The target was an SRPBCC domain-containing protein from Ignavibacteria, possibly represented here by just one domain. Its binding site combined helical surfaces, neighboring loops and a short stretch of strand. The starting binder was an 84-residue minibinder. All structures and effects on binding were computed, and none was tested by experiment.

Target sequence: MKITKPHRISRTYKQKIKAKPSLVFPLLCPNREVDWVNGWLPEEIISNSGLAELDCVFTTTNDKGKAFWIVTKYEPENFMLEIAKIVPDYYLSNIRISINDNQDNGSDLSVTYQLTSLSKNGNKKVDEFTEEYYKDFMEAWERELNYFLITGHKKEDK

Starting binder sequence: EEFSPEELERRRRPPDSSLNFTRAELEAALADPNTPPERREQIEQALRALDGDVAGALAWYQENPRPFGYDDVVEQLRALLAAQ

In silico complex, binder last:
Amino acid sequence: MKITKPHRISRTYKQKIKAKPSLVFPLLCPNREVDWVNGWLPEEIISNSGLAELDCVFTTTNDKGKAFWIVTKYEPENFMLEIAKIVPDYYLSNIRISINDNQDNGSDLSVTYQLTSLSKNGNKKVDEFTEEYYKDFMEAWERELNYFLITGHKKEDK
Amino acid sequence: EEFSPEELERRRRPPDSSLNFTRAELEAALADPNTPPERREQIEQALRALDGDVAGALAWYQENPRPFGYDDVVEQLRALLAAQ
């Protein structure tokens, strides 16, 4: 048994999405994100509804390995969800999203990623999750979602 | 046990929040060759409403009912019309 202090970082970004929360919240779903998130294609989604729900499990693989995801909080009435992402031998991420109305009939999204390292290689991944990286990641997410909302299709990468 | 293609397709329809966008954003979306025909019609109604014909835009949505998102647009158009 090994007990250590955490190598951990947490970053929060606020996004402005041009649709009211009831329209945005269902799009924060592994099945629906196929339609608007570039490079997103889960291998498997395990859920009773076929969509995001409490205990929904999904898997992704990229050029750096496989990730396992579980929805740990799902409150559509409060526009809140939390997801745990496990990248084995590297890190665990807790993702927390909440949505509030704004004055323009749109949504203010608070998106928090907290990464906890599981290894020395994971320490490097957590350290690479800089403020600048997270800002660029979240701005791309914001642009892609707003683009999907106005055009009805996925924005092509450049 | 897998979901039917029709059920998944019904759940994939993009919501309509076109009234939340500026004229410049709406015009740019019409210039995008990949914007689907149905979305083009919705954007045209948003521009129509911005030009002052809120009643005409509302009539179009009432004559062309679709699931998800249309109730919000119709509600916004009704509020705009009532404010005239």
């Amino acid at each position: 048994m090994k007990i250590t202090k955490p190598h951990r970082i947490s970053r929060t970004y606020k996004q402005k999405i041009k649709a009211k929360p009831s329209l945005v919240f269902p799009l924060l779903c592994p099945n629906r994100e196929v339609d608007w998130v570039n490079g997103w294609l889960p291998e498997e989604i395990i859920s009773n509804s076929g969509l995001a729900e409490l205990d929904c499990v999904f898997t992704t693989t990229n050029d750096k390995g496989k990730a396992f995801w579980i929805v740990t909080k799902y409150e559509p009435e409060n526009f809140m969800l939390e997801i745990a992402k496990i990248v084995p031998d590297y890190y665990l991420s807790n993702i927390r999203i909440s949505i509030n109305d704004n004055q323009d009939n749109g949504s203010d999204l608070s998106v928090t990623y907290q990464l906890t390292s599981l290894s020395k290689n994971g320490n490097k991944k957590v350290d690479e999750f800089t403020e600048e990286y997270y800002k660029d990641f979240m701005e791309a997410w914001e642009r892609e979602l707003n683009y999907f909302l106005i055009t009805g299709h996925k924005k092509e990468d450049k | 046990e897998e979901f039917s293609p029709e059920e998944l397709e019904r759940r994939r329809r993009p919501p309509d929040s076109s009234l939340n966008f500026t004229r410049a954003e709406l015009e740019a979306a019409l210039a995008d060759p990949n914007t689907p025909p149905e979305r083009r019609e919705q954007i045209e109604q948003a521009l129509r409403a911005l030009d002052g014909d809120v009643a005409g835009a509302l009539a179009w949505y009432q004559e062309n009912p679709r699931p998800f998102g249309y109730d919000d647009v119709v509600e916004q158009l009704r509020a705009l019309l009532a404010a005239q």

On the target, the site included a helix running from Asn146 to Thr151, the loop after it, and a loop bearing Lys18, Ala19 and Lys20, with Asn105 nearby. It extended to Asn31, Arg32, Asp35 and the loop from Ser47 to Leu51. Each variant was made from, and compared with, the best design so far, called the reference. All replacements were in the binder.

## Variant 1: Phe21 to Leu

Replacing Phe21 with Leu was predicted to weaken binding greatly. From a binder loop, the phenyl ring had rested against target Lys18, Leu149 and Ile150. The smaller Leu no longer reached Leu149, and binder Ser17 and Asn20 lost their hydrogen bonds to the Lys18 backbone. Despite new contacts elsewhere, Leu apparently filled this spot less well. The starting design remained the reference.

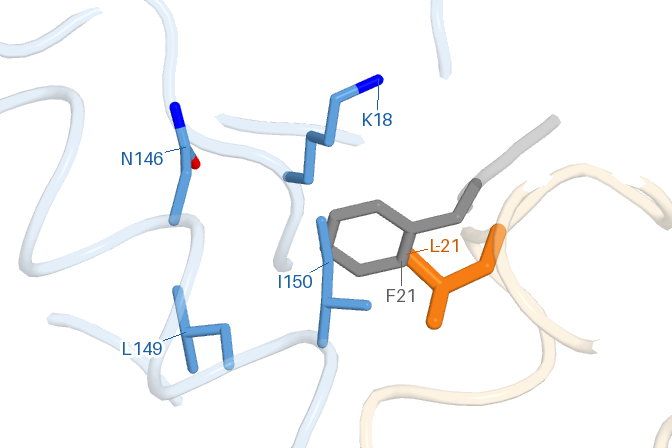
Phe21 to Leu beside target Lys18, Leu149 and Ile150, with the old side chain in gray, the new one in orange and target residues in blue. The close-ups each come from a single predicted structure, whose polar contacts are dashed; the text follows the consensus of the predictions, so the two can differ.

## Variant 2: Asn20 to Asp, Glu25 to Pro

Given Asn20 to Asp and Glu25 to Pro, the variant was expected to fall far short of the reference. It could not be placed reliably on the target. Asn20 had hydrogen-bonded to the backbone of target Lys18 and Asn105, while Glu25, in the second helix, had formed a salt bridge with Lys18. Asp lacks the donor amide of Asn, and Pro is uncharged and can disturb a helix, so either could have been responsible. Neither was kept.

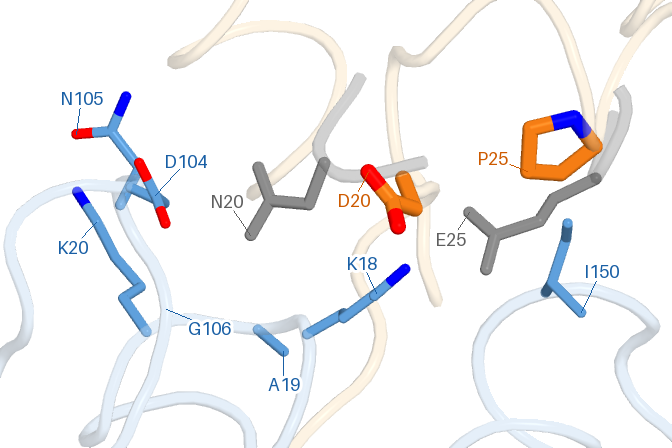
Asn20 to Asp and Glu25 to Pro, laid onto the earlier pose near target Lys18, Asp104 and Asn105.

## Variant 3: Asn34 to Arg, Pro36 to Arg, Arg39 to Lys

As for Asn34 to Arg, Pro36 to Arg and Arg39 to Lys, the binder ended up with better predicted binding. Arg34 kept the contact with target His153 and added a hydrogen bond to Tyr147. Where Pro36 had only grazed the target, Arg36 lay against Gly152 and made a backbone hydrogen bond with Thr151, plausibly using the NH group that proline lacks.

In the third helix, Lys39 kept the hydrogen bond to the target's Leu149 backbone, lost that to Ile150, and extended its packing to Gly152. The individual contributions could not be separated. This variant became the reference.

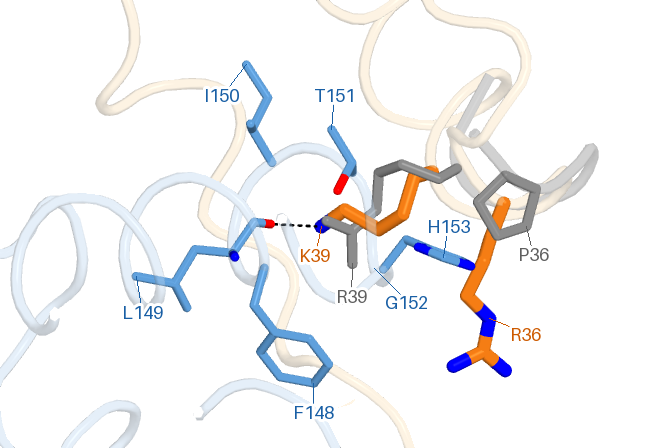
Arg39 to Lys and Pro36 to Arg beside target Leu149, Ile150, Thr151 and Gly152.

## Variant 4: Glu25 to Arg

Glu25 to Arg was judged, by prediction, strongly destabilizing for binding. No dependable bound arrangement emerged. The replacement put a positive charge where a carboxylate had paired with target Lys18, probably turning attraction into repulsion. Loss of that salt bridge could also have contributed to the result with Pro25. Glu25 was retained.

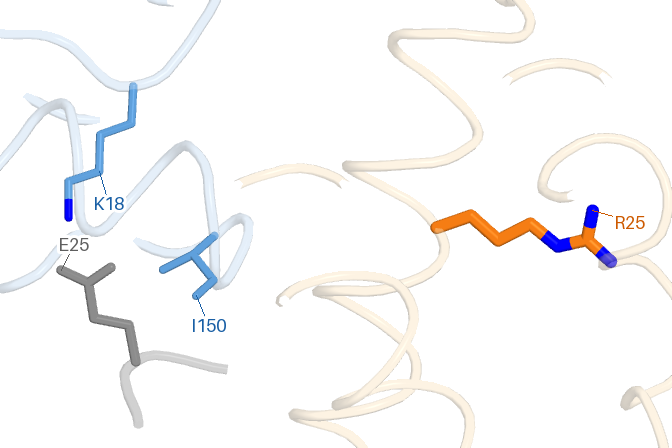
Glu25 to Arg, laid onto the earlier pose near target Lys18 and Ile150.

## Variant 5: Phe21 to Tyr, Arg34 to Thr

Against the target, the variant with Phe21 to Tyr and Arg34 to Thr performed worse than the reference in the models. Tyr21 gained a hydrogen bond to the backbone of target Asn146 but, like Leu, lost contact with Leu149. Thr34 preserved the interactions with target Tyr147 and His153 and added a backbone hydrogen bond to the latter. The added polar contacts may not have repaid the lost hydrophobic packing, although neither replacement was isolated. Both were discarded.

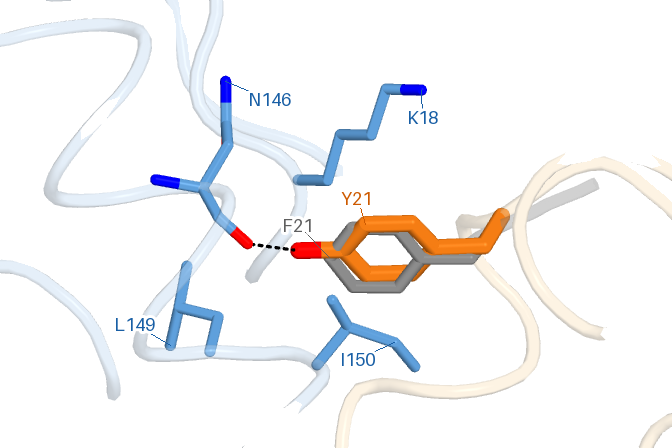
Phe21 to Tyr among target Lys18, Asn146, Leu149 and Ile150.

## Variant 6: Ser17 to Asn, Phe21 to His

With Ser17 to Asn and Phe21 to His in place, the binder was modeled as binding much worse. In the binder's loop, Asn17 kept serine's hydrogen bond to the target Lys18 backbone and its contact with Ala19, and also touched Leu149. His21, smaller and more polar than Phe, lost Leu149. That recurring loss suggested a cause, but a cost from Asn17 could not be excluded. The reference was unchanged.

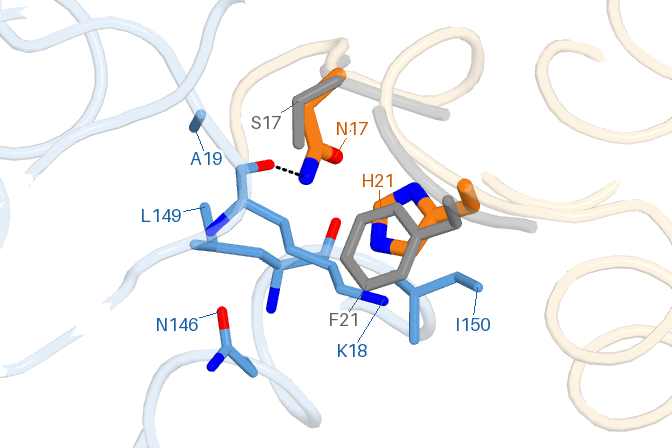
Ser17 to Asn and Phe21 to His near target Lys18, Ala19, Leu149 and Ile150.

## Variant 7: Asp16 to Tyr

Changing Asp16 to Tyr was estimated to weaken binding greatly. Both side chains merely brushed target Leu23, so direct contacts did not explain the result. Nearby, binder Arg12 and Ser17 lost hydrogen bonds to the backbone of target Asn31 and Lys18, respectively, and binder Pro15 lost contact with Leu27. Asp16, which was kept, may have helped to shape its loop.

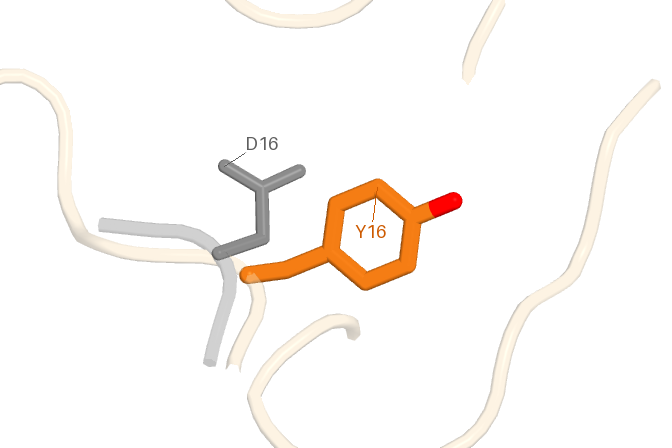
Asp16 to Tyr, with no target residue close enough to be drawn.

## Variant 8: Asn20 to Arg

With Asn20 changed to Arg, the variant was expected to fall short of the reference. Asn20 had lain against target Lys18 and hydrogen-bonded to the backbone of Asp104 and Asn105. Arg added packing with Ala19 and Asn105 but lost the bond to Asp104. A compact, neutral donor perhaps suited these backbone groups better than a long, positive side chain beside Lys18. Asn20 stayed.

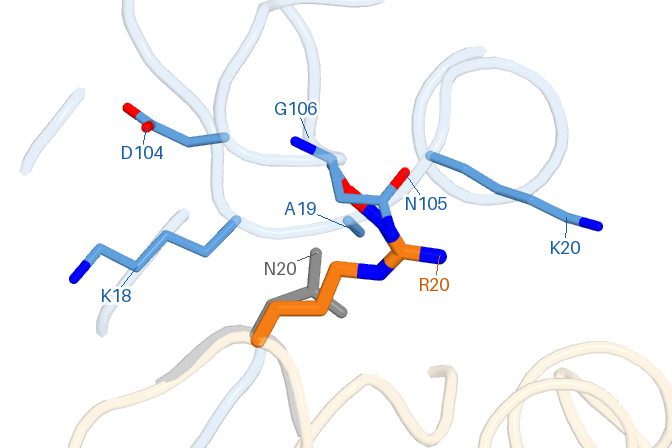
Asn20 to Arg near target Lys18, Ala19, Asp104 and Asn105.

## Variant 9: Ser17 to Met

Ser17 to Met left the binder with much poorer predicted binding. Met touched target Ile150 but gave up the contact with Ala19 and the hydrogen bond to the Lys18 backbone. Binder Arg12 also lost its bond to target Asn31. The position seemed to suit a small hydroxyl-bearing residue better than a long hydrophobic one, and Ser17 was retained.

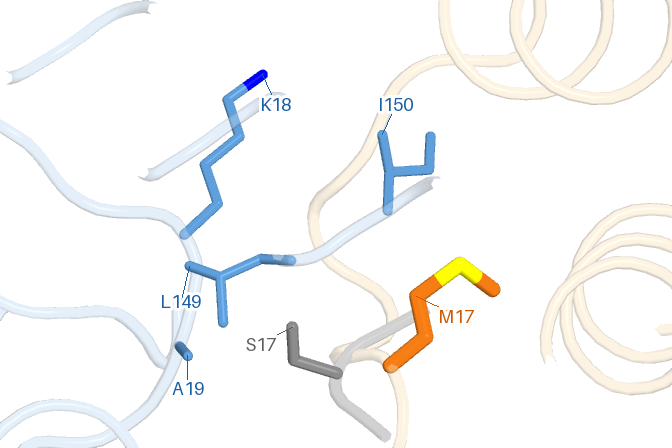
Ser17 to Met near target Lys18, Ala19 and Ile150.

## Variant 10: Arg34 to Gly, Lys39 to Asp

The computed verdict on Arg34 to Gly with Lys39 to Asp was a large loss of binding. The binder's position on the target became uncertain. Gly removed the side chain that had met target Tyr147 and His153. Asp placed a negative charge near the end of the target helix, where Lys39 had bonded to the Leu149 backbone and where exposed carbonyls generally favor positive groups. Either change could have mattered, and neither was carried forward.

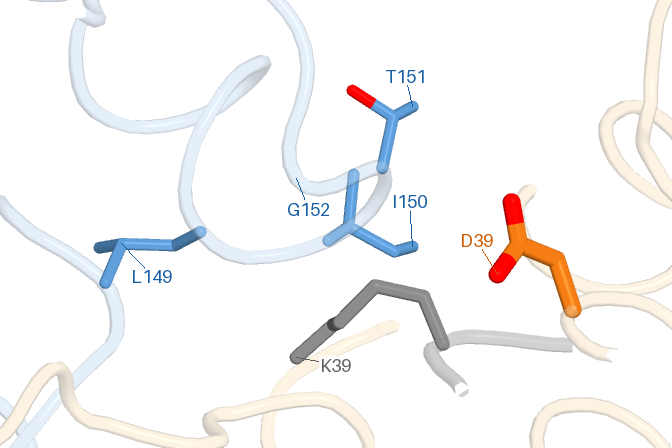
Lys39 to Asp, laid onto the earlier pose beside target Leu149, Ile150, Thr151 and Gly152.

## Variant 11: Leu8 to Val, Phe21 to Leu, Arg34 to Trp

The variant combining Leu8 to Val, Phe21 to Leu and Arg34 to Trp performed far worse than the reference in the predictions. Its placement was too uncertain to assign contacts. Leu8, in the first helix, had scarcely met target Asn31, whereas Arg34 had engaged Tyr147 and His153. Because Phe21 to Leu had been costly alone, the result said little about Val8 or Trp34. All were set aside.

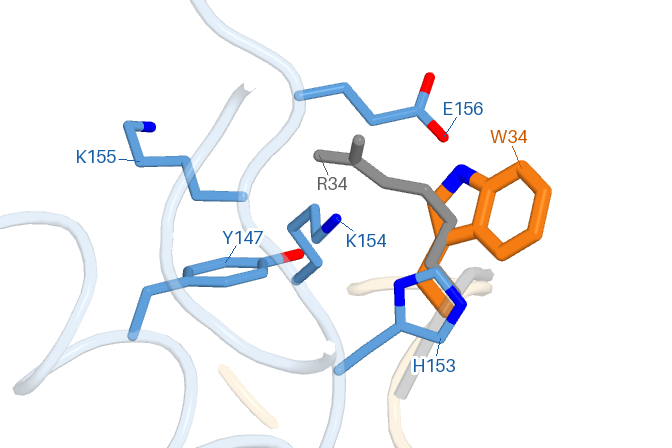
Arg34 to Trp near target Tyr147, His153 and Lys154.

## Variant 12: Ser17 to Glu

With Ser17 replaced by Glu, the binder was predicted to bind much worse. Glu made no lasting contact with the target, forfeiting the Lys18 backbone hydrogen bond and the packing against Ala19. Although lysine offered an opposite charge, no salt bridge formed. As with Asn and Met, a side chain larger than serine may have fitted poorly. The reference stood.

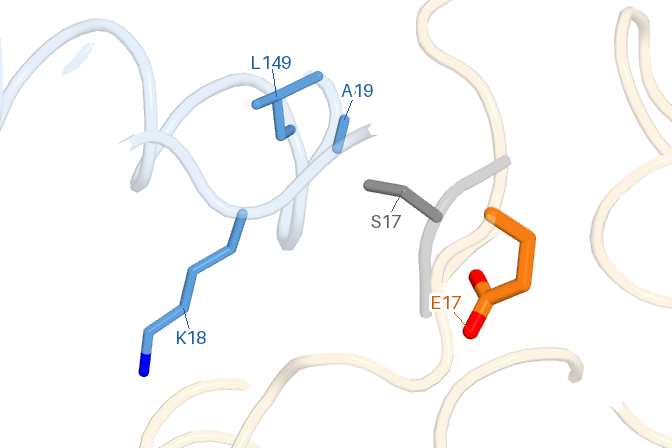
Ser17 to Glu near target Lys18, Ala19 and Leu149.

## Variant 13: Arg13 to Tyr, Lys39 to Tyr

Arg13 to Tyr together with Lys39 to Tyr was predicted to weaken binding. The loop residue Tyr13 lost the backbone hydrogen bond to target Arg32. Tyr39 lay along target Leu149 through Gly152 but lacked lysine's bond to the Leu149 backbone. Binder Pro15 also lost packing, and binder Arg12 came close to the like charge of target Arg32. Any of these could have contributed, and both replacements were dropped.

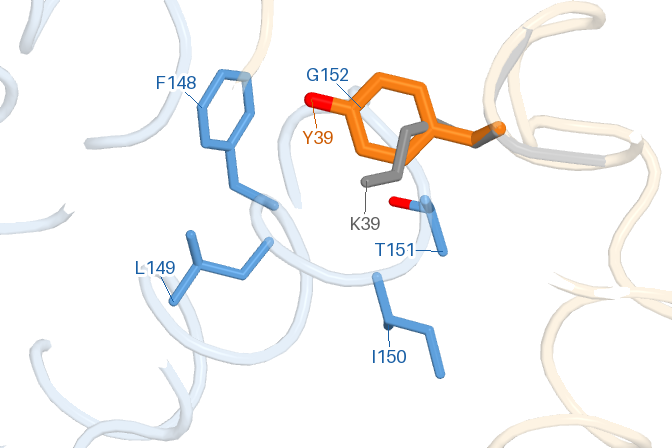
Lys39 to Tyr beside target Leu149, Ile150, Thr151 and Gly152.

## Variant 14: Pro15 to Tyr, Arg66 to Glu

Given Pro15 to Tyr and Arg66 to Glu, the variant was expected to surpass the reference. In the loop, Tyr15 kept proline's packing against target Leu23 and Leu27, lost Leu149, and gained a hydrogen bond to Arg32. Binder Arg13 and Pro14 gave up contacts. A ring with a polar tip plausibly suited this mixed surface. Neither Arg66 nor Glu66 touched the target consistently, but an indirect effect of the charge reversal remained possible. This variant became the reference.

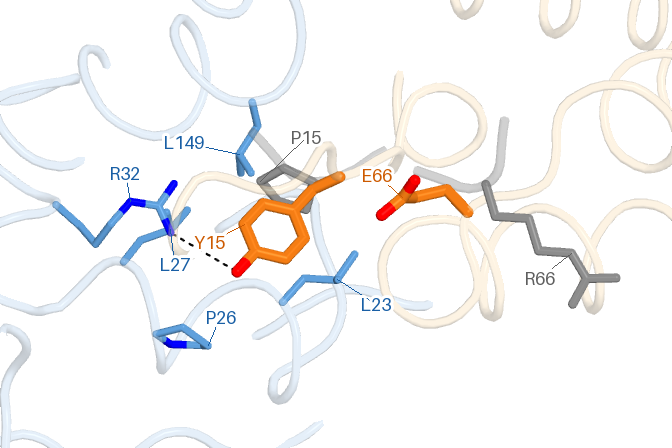
Pro15 to Tyr and Arg66 to Glu, with target Leu23, Leu27, Arg32 and Leu149.

## Variant 15: Leu8 to Ala, Asp16 to Glu, Ala29 to Pro

After Leu8 to Ala, Asp16 to Glu and Ala29 to Pro, the binder ended up with far poorer predicted binding. The complex could not be modeled with confidence. Leu8 and Asp16 had hardly touched the target, while Ala29 had rested on target Ile150. Pro might have distorted the second helix, though Asp16 had also been sensitive to replacement. None of the changes was kept.

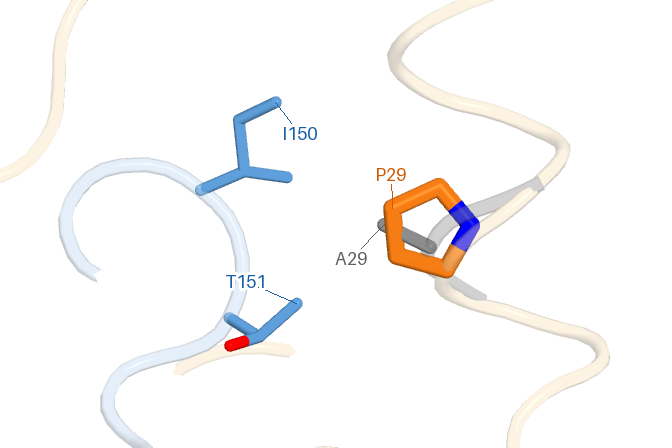
Ala29 to Pro near target Ile150 and Thr151.

## Variant 16: Arg11 to Leu

Arg11 to Leu was judged stabilizing for binding in the models. From the first helix, Arg11 had touched target Leu51 and hydrogen-bonded to the Ser49 backbone, while its own backbone bonded to Arg32. Leu gave up those bonds and nestled against Gly50 and Leu51. Hydrophobic packing, perhaps aided by removing a positive charge near target Arg32, apparently outweighed the loss. This variant became the reference.

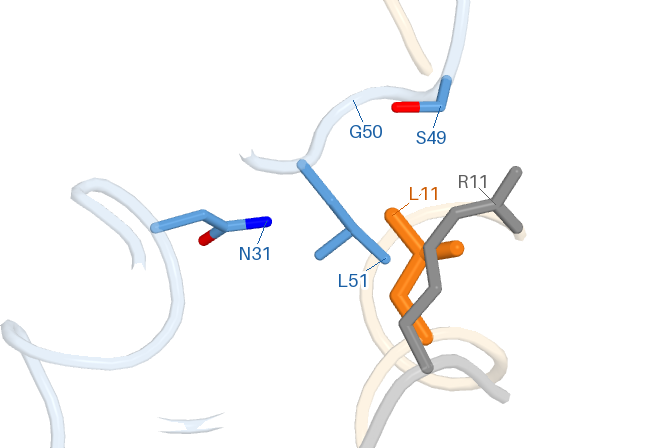
Arg11 to Leu beside target Ser49, Gly50 and Leu51.

## Variant 17: Asp32 to Val, Arg34 to Ile

Against the target, the variant with Asp32 to Val and Arg34 to Ile was computed to perform far worse than the reference. In the binder's loop, Val32 still touched target Tyr147 but could not reproduce aspartate's hydrogen bond. Ile34 lay against target His153, as Arg34 had. The lost bond, or the added hydrophobicity of the loop, might have explained the decline. Neither replacement was adopted.

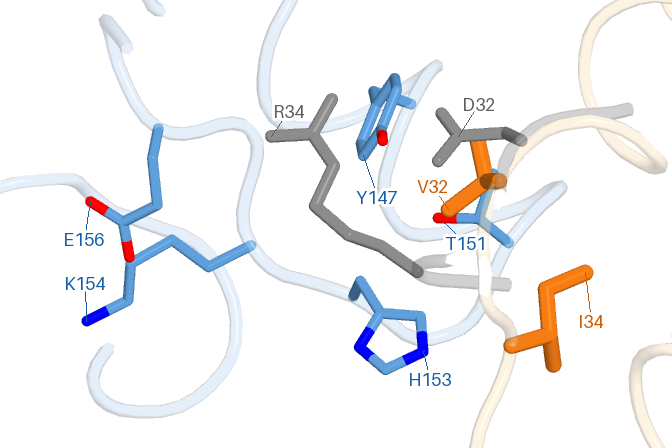
Arg34 to Ile and Asp32 to Val near target Tyr147, Thr151 and His153.

## The final design and its interface

Variant 16 was the best overall, with a confidently modeled interface and much better predicted binding than the starting design. It carried Arg11 to Leu, Pro15 to Tyr, Asn34 to Arg, Pro36 to Arg, Arg39 to Lys and Arg66 to Glu.

Final binder sequence: EEFSPEELERLRRPYDSSLNFTRAELEAALADPRTRPEKREQIEQALRALDGDVAGALAWYQENPEPFGYDDVVEQLRALLAAQ

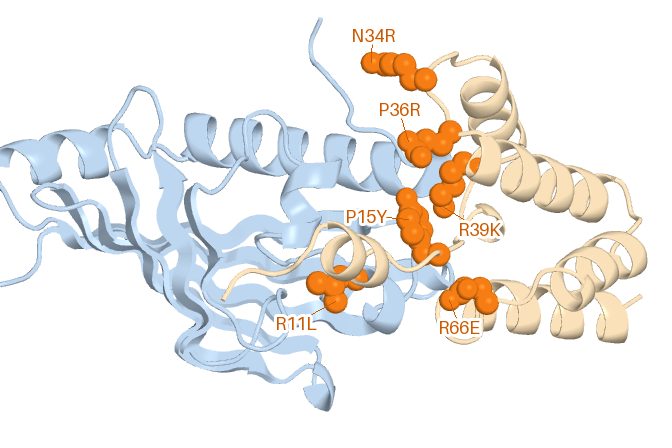
The final complex, with the target in pale blue, the binder in pale orange and side chains that differ from the start as orange spheres.

Around target Lys18, the predictions favored a small Ser at binder position 17 and a neutral Asn at 20 for backbone hydrogen bonds, and an acidic Glu at 25 for the salt bridge. They favored Phe at 21, the only residue tried there that reached Leu149 as well as Lys18 and Ile150, and a hydrophobic Leu at 11 against target Gly50 and Leu51.

Other preferences rested on combined replacements and were less certain. Near the end of the target helix, they included binder Asp32 bonding to Tyr147, Arg34 against His153, a backbone at 36 able to bond with Thr151, and Lys39 reaching the Leu149 backbone. Binder Tyr15 was also favored, although its partners shifted to target Phe148 and Leu149 in the final model.

The predictions argued against larger side chains at binder position 17, positive charge at 20 or 25, and Tyr in place of Asp16. More tentatively, they discouraged proline in the second helix, an acid at 39, and hydrophobic residues at 32 and 34 together.